# Fitting a minibinder to a DUF86 domain-containing protein

The site on this archaeal DUF86 domain-containing protein posed a problem of mixed chemistry. Its helices carried aliphatic side chains interspersed with carboxylates and lysines, so a binder had to cover nonpolar surface without stranding charges away from water. All structures and binding outcomes described here were computed rather than measured.

Target sequence: MKDDSVFLKHILENIDDISEFTKNITKKDFLSNKEKQNAVVRSLEVIGEAAKNISETMKEKYPKVPWKEIIGTRDKIIHHYFGVDLDIVWDIIKINLPDLNKNIKKIITELEIM

Starting 88-residue binder: MSARERLREYLREQGYTEEEIDDLEAALAEIASGEDPEDRKARFRRLLRQSKGTVIRWALIALLLAGGRDIFEAPTPEEIAERILRFR

Structure prediction before any mutation:
């Protein structure tokens, strides 16, 4: 039986990894660094896989989290990696991942005080 | 119902308020008013930085990516909505 808190923590860990991969670099640096781009994509794969494994009960309890969009975003970035606009990927890293981090931390906190 | 009206109903089902839906629609209309795909992409990036609310920013990106790469080729808000609805 899968434990939702394990997958929620995997999401947080991979957001932290992306933050470390992109710490102290500019957007220009990211756009020219294939190795960091690949590392980000790999972490996004883990985030999407973890989101797929979270129970439907949990997803129904927190419907304001766009679970389907998170999973679908990962698939579209990976399938379009060589043709995707990396400016948009950079915006996801700097805007959307901190938002997701806050939401997942809130869920974990609520689970722990139950 | 038009594709735009169907998109609004979908967003209500996802729990967005009428104000958030209005903001998302206005964002899509501003993107569609760009002169070419590069201008539409630039408008998208500006809107991400300007949008209020963590969930609205995530929703905007998710909606555009759900419509596929060619969303910036769409010249009207109705066409954008149809592409988004196709993948939901």
């Amino acid at each position: 039986m899968k434990d939702d808190s394990v997958f929620l923590k995997h999401i947080l860990e991979n957001i932290d990894d992306i933050s470390e991969f992109t710490k102290n670099i500019t957007k220009k640096d990211f756009l020219s660094n294939k190795e960091k781009q690949n590392a980000v994509v790999r972490s996004l794969e883990v985030i999407g896989e973890a989101a797929k494994n979270i129970s439907e009960t949990m997803k129904e309890k927190y419907p304001k989290v766009p679970w389907k969009e998170i999973i679908g975003t990962r698939d579209k970035i990976i399938h379009h990696y060589f043709g995707v606009d990396l400016d948009i990927v950079w915006d996801i890293i700097k805007i959307n991942l901190p938002d997701l981090n806050k939401n997942i931390k809130k869920i974990i906190t609520e689970l722990e005080i139950m | 119902m038009s594709a735009r009206e169907r998109l609004r109903e979908y967003l209500r089902e996802q729990g967005y308020t009428e104000e958030e839906i209005d903001d998302l629609e206005a964002a899509l209309a501003e993107i569609a008013s760009g002169e070419d795909p590069e201008d539409r992409k630039a408008r998208f990036r500006r809107l991400l930085r300007q949008s209020k609310g963590t969930v609205i920013r995530w929703a905007l990106i998710a909606l555009l990516l759900a419509g596929g790469r060619d969303i910036f080729e769409a010249p009207t808000p109705e066409e954008i909505a149809e592409r988004i609805l196709r993948f939901r």

Each variant was built on the best design so far, called the template. Residues belong to the binder unless assigned to the target.

## Variant 1

Judged against the starting template, the T54->E variant's predicted hold was neither firmer nor looser. Both side chains lay against target D99 from helix 4, with glutamate bringing like charges together. New contacts from Q14 and E20 to target K68 and K64, respectively, may have offset the repulsion.

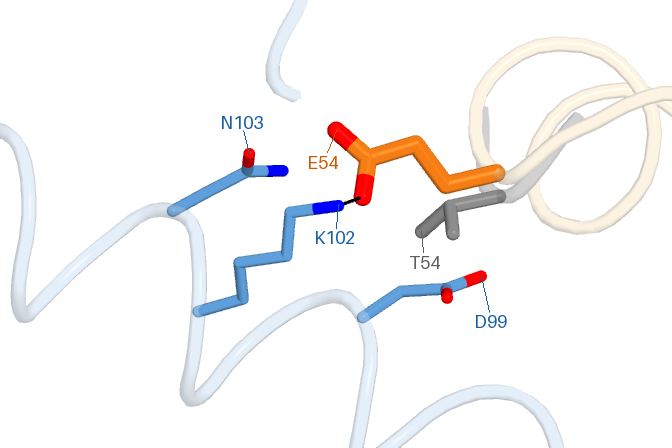
T54->E beside target D99, K102 and N103, with the old side chain gray, the new one orange and target residues blue. These views use one predicted model apiece and draw its polar contacts as dashes; some don't hold up in repeat predictions, and the text doesn't count them.

## Variant 2

L65->Q, in helix 4, brought no appreciable change in predicted binding. Leucine had touched target T73 and K76, whereas glutamine kept only the latter. A new contact between R69 and target D85 perhaps compensated.

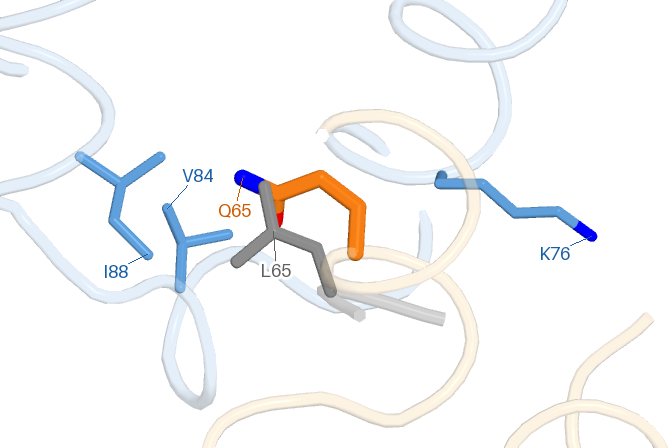
L65->Q near target K76, V84 and I88, with the old binder laid onto the new pose.

## Variant 3

The variant carrying L48->R and I61->L was predicted to perform worse than the template. L48, in helix 3, had covered target D91 and I95, while I61, in helix 4, met target I92. No reliable binding pose emerged, and neither replacement could be blamed separately.

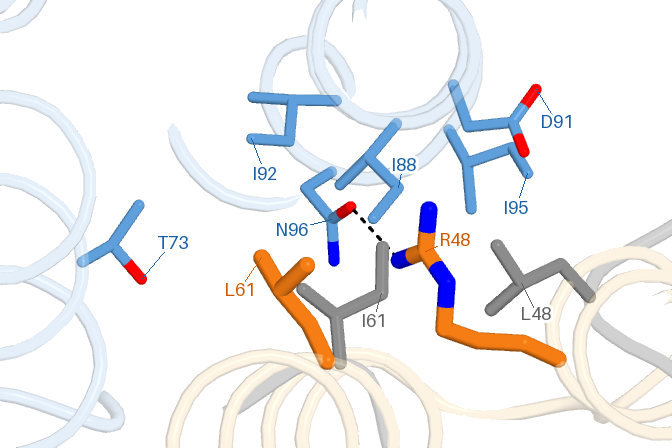
L48->R and I61->L near target D91, I92 and I95.

## Variant 4

With A62->E, the modelled complex seemed about as tightly bound, and the starting template remained. This helix 4 alanine had only grazed target E69 and T73. Glutamate reached target G72 and formed a salt bridge with target K76, which may merely have repaid the cost of desolvating the charges.

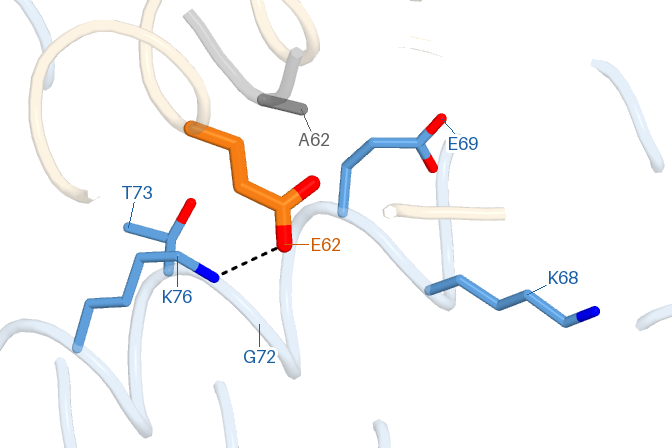
A62->E among target E69, G72, T73 and K76.

## Variant 5

The I61->V variant's predicted hold was far firmer, and it became the template. Valine, one carbon smaller, still rested on target I92. V55 and A66 gained contacts with target P66 and K76, while K41 and L48 lost theirs with target D85 and D91. The smaller side chain may have let helix 4 seat better, although its own contacts did not explain so large a gain.

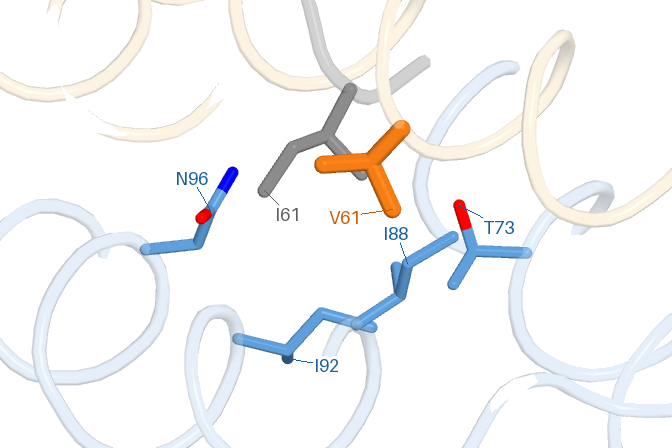
I61->V among target T73, I88, I92 and N96.

## Variant 6

Together, Y16->W, R45->H and V61->M caused a large regression in predicted binding. At loop position 16, tryptophan kept the hydrogen bond to target E69 but lost tyrosine's packing against target K68 and E69. In helix 3, histidine exchanged a salt bridge to target D91 for a hydrogen bond. Methionine reached target I88 as well as I92, possibly restoring unwelcome bulk, but the three effects were inseparable.

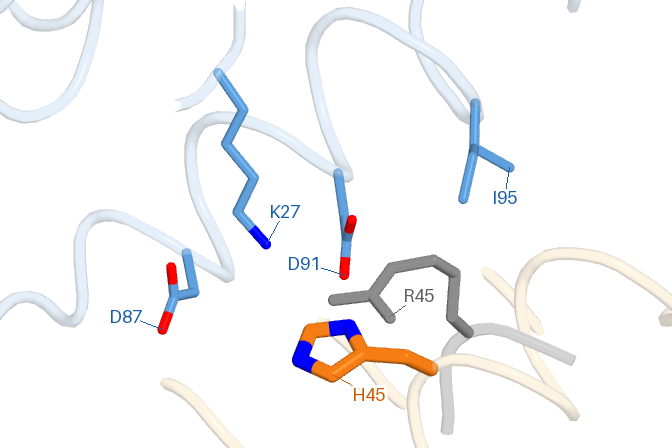
R45->H near target K27, D87, D91 and I95.

## Variant 7

The variant with E20->Q, T54->E and D70->G was predicted to outperform the template, and all three replacements were carried forward. Position 20, in helix 2, made no lasting contact either way, and the new loop glycine just brushed target D85. E54 traded threonine's hydrogen bond to target D99 for packing, while Y16 gained a hydrogen bond to target K68. Since T54->E alone had been neutral on the earlier template, removing the two peripheral carboxylates may have mattered more.

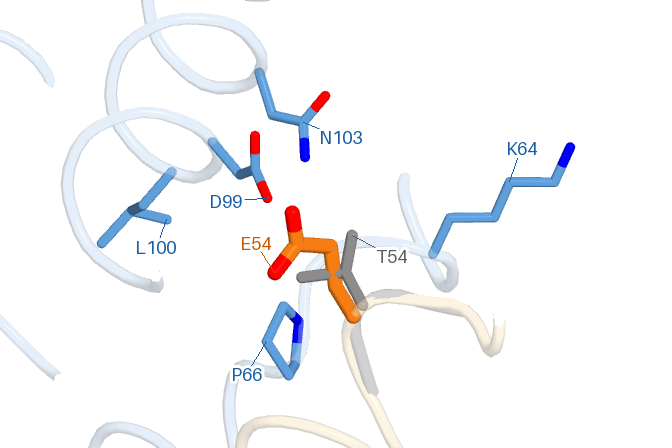
T54->E near target P66, D99, L100 and N103.

## Variant 8

With Y16->R and I71->N, the modelled complex seemed far more loosely bound. Y16 had hydrogen-bonded to target K68 and E69, whereas loop residue I71 only skimmed target D85 and I88. The variant could not be placed with confidence, but losing the tyrosine looked the likelier cause.

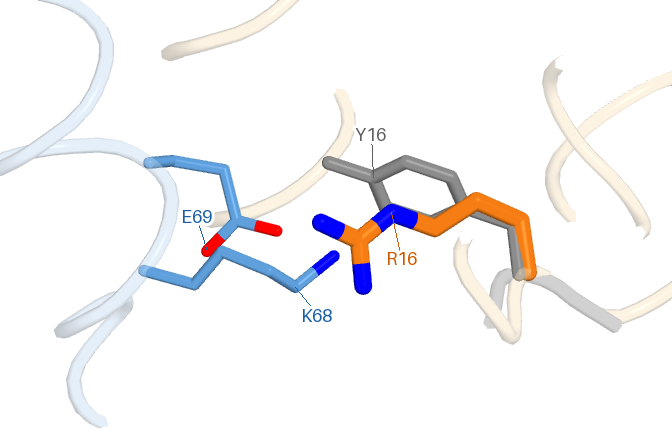
Y16->R beside target K68 and E69, with the variant laid onto the template's pose.

## Variant 9

Compared with the template, the Y16->D variant's predicted hold was far looser. Its pose was uncertain, but this single replacement isolated the tyrosine's importance. Aspartate presumably could not reproduce the ring's packing or reach, and would bring negative charge toward target E69.

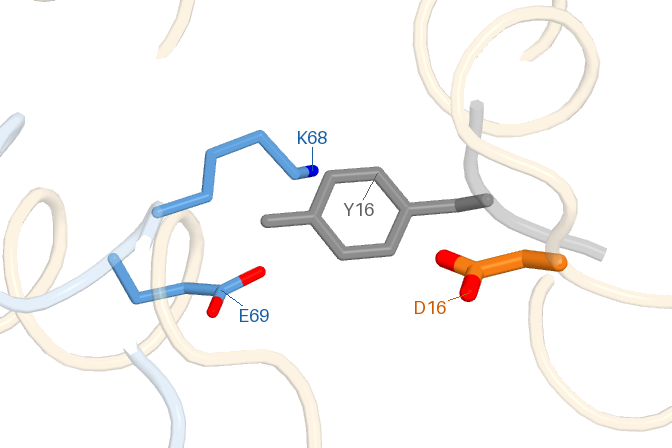
Y16->D beside target K68 and E69, superimposed on the template's pose.

## Variant 10

A32->L produced a large regression in predicted binding. This helix 2 alanine had no persistent target contact and the variant had no dependable pose, so the contacts offered no explanation. Leucine may have disturbed the binder's own helical packing.

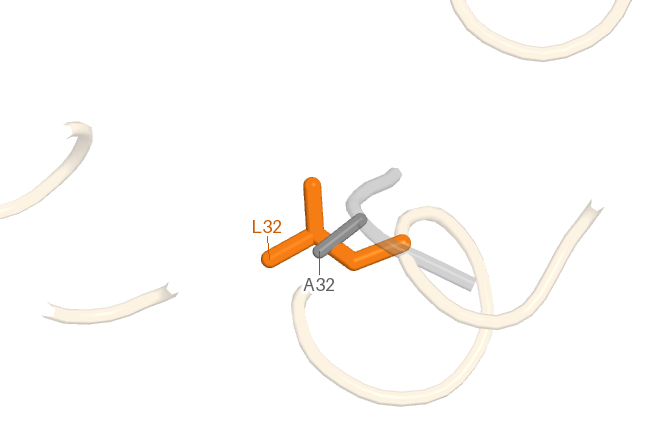
A32->L laid onto the template's pose, with no target residue close enough to draw.

## Variant 11

The R45->D variant was predicted to perform far worse than the template. Arginine had lain against target D91 and I95, despite the like charge of target K27 nearby. The new pose was unresolved, but repulsion between aspartate and target D91 was a plausible cause.

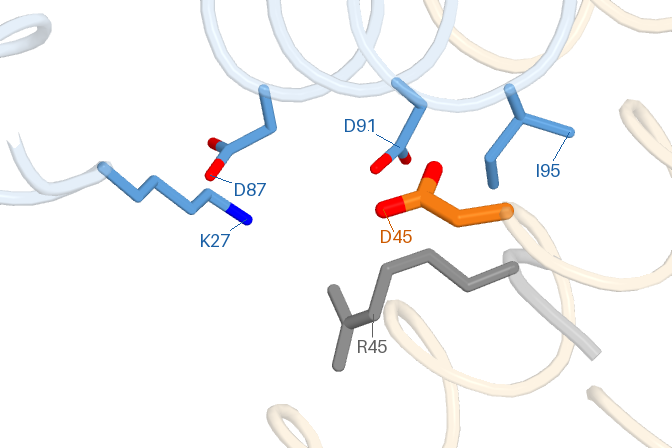
R45->D near target K27, D87, D91 and I95, superimposed on the template's pose.

## Variant 12

With R45->I and R57->K, the modelled complex seemed just as tightly bound, and the template stood. Isoleucine still touched target D91, though no longer target I95, and lysine preserved the salt bridge from helix 4 to target D99. Position 45 therefore appeared not to require a positive charge.

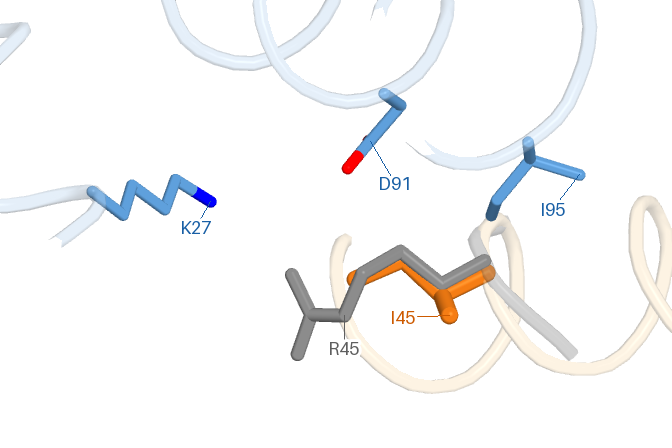
R45->I near target K27, D91 and I95.

## Variant 13

Combining R57->S, V61->I and L65->R left the predicted hold far looser. The replacements removed the charge paired with target D99, reversed the favorable valine replacement, and put arginine where leucine had nestled among target T73, K76, I77, V84 and I88. Any could have contributed, and no trustworthy pose was available to inspect.

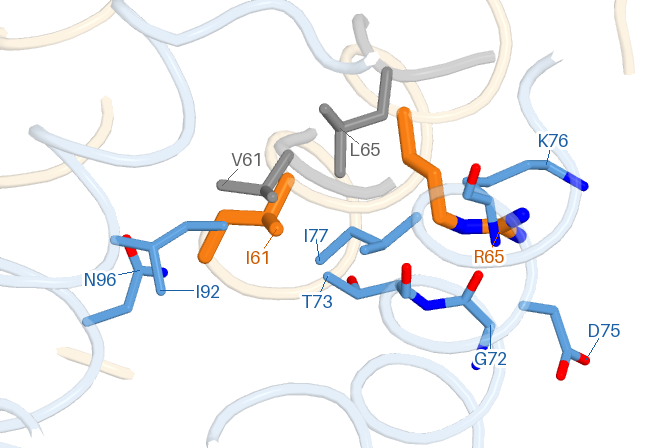
L65->R and V61->I near target T73, K76, I77 and I92, laid onto the template's pose.

## Variant 14

L48->F, L65->I and G68->A together gave a large predicted regression. L48 had contacted target I95, L65 had occupied the patch around target I77, and loop residue G68 had scarcely met target D85. With the new pose uncertain, crowding or lost loop flexibility remained conjecture.

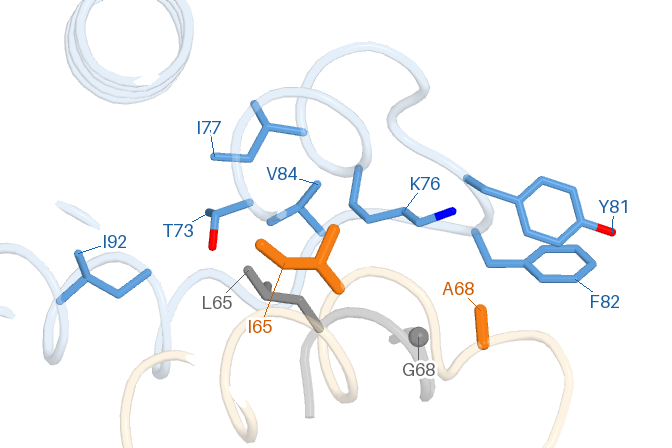
L65->I and G68->A near target T73, K76, I77 and V84.

## Variant 15

The variant with L65->I and F72->M was predicted to perform better, and it became the template. I65 kept all of leucine's packing partners and added a main-chain hydrogen bond with target D85, while loop position 72 largely withdrew from target I88. A62 gained a backbone hydrogen bond to target K76, and A66 reached target H80. Neither replacement was isolated, but the result suggested that isoleucine alone had not caused the loss in variant 14.

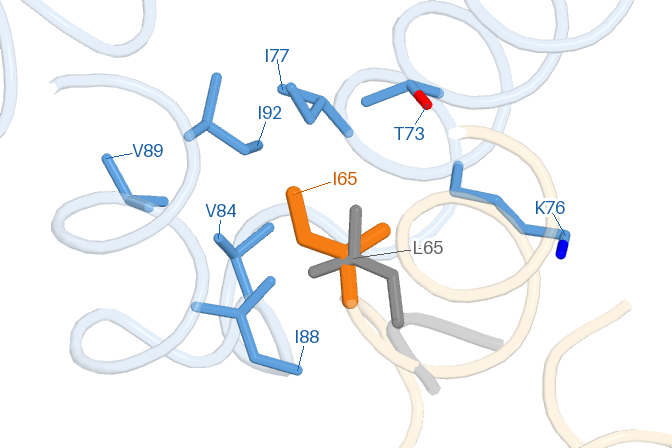
L65->I among target T73, K76, I77, V84 and I88.

## Variant 16

With F44->Y and F87->T, the modelled complex seemed far more loosely bound. In helix 3, tyrosine added a hydrogen bond to target D91 but gave up phenylalanine's contact with target I88. In helix 5, threonine still touched target H80 but lost the backbone hydrogen bond to it. The new polar contacts, including a salt bridge from R45 to target D91, apparently could not cover these losses.

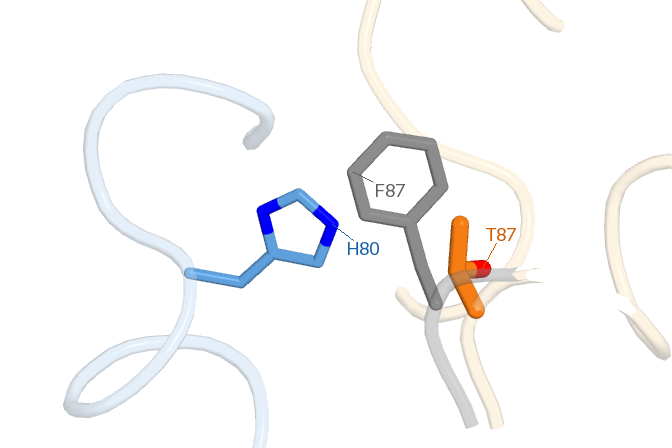
F87->T beside target H80.

## Variant 17

Judged against the template, the R57->A variant's predicted hold was looser. Alanine lost the salt bridge to target D99 and only grazed target N96. Together with the earlier tolerance of lysine, this suggested that positive charge was what counted here.

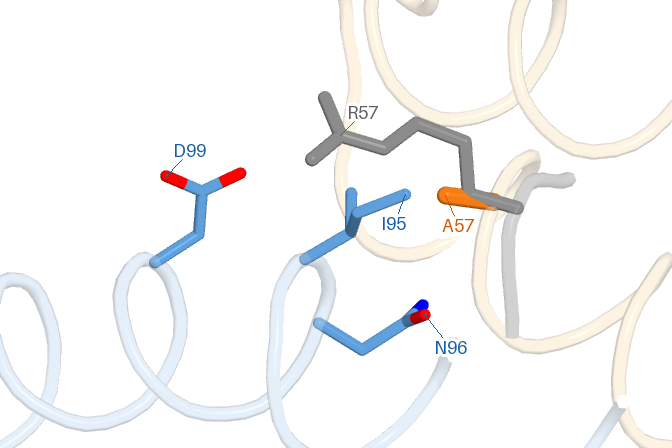
R57->A near target I95, N96 and D99.

## What the target wanted from a binder

Variant 15 was the best overall, with predicted binding far better than the start and a confidently modelled interface. It carried E20->Q, T54->E, I61->V, L65->I, D70->G and F72->M.

Final sequence: MSARERLREYLREQGYTEEQIDDLEAALAEIASGEDPEDRKARFRRLLRQSKGEVIRWALVALLIAGGRGIMEAPTPEEIAERILRFR

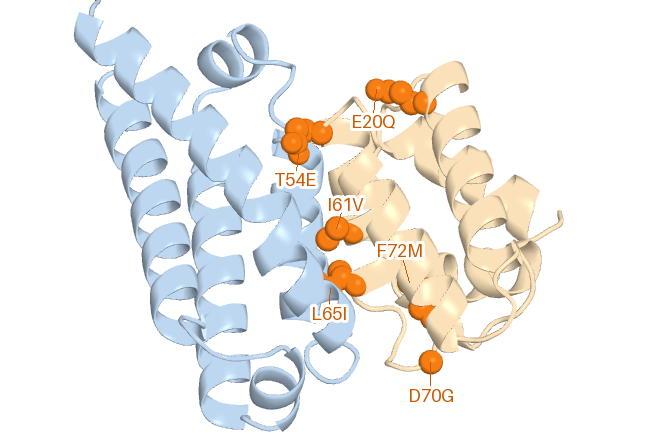
The final complex, with the target pale blue, the binder pale orange and side chains that differ from the start as orange spheres.

The predictions favored a nonpolar face on helix 4. W58, never varied, spread across target P66, I70 and L97, a compact valine at 61 met target I92, and an aliphatic residue at 65 covered target I77, V84 and I88, although glutamine had been tolerated there in the starting design. F44, L48 and F87 extended the packing to target I88, I95 and H80, respectively, but were replaced only in combinations.

Around that face, the predictions favored tyrosine at 16 against target K68 and E69, arginine or lysine at 57 opposite target D99, and arginine or isoleucine at 45 beside target D91. They argued against aspartate at 16 or 45, alanine at 57, leucine at 32, and side chains larger than valine at 61.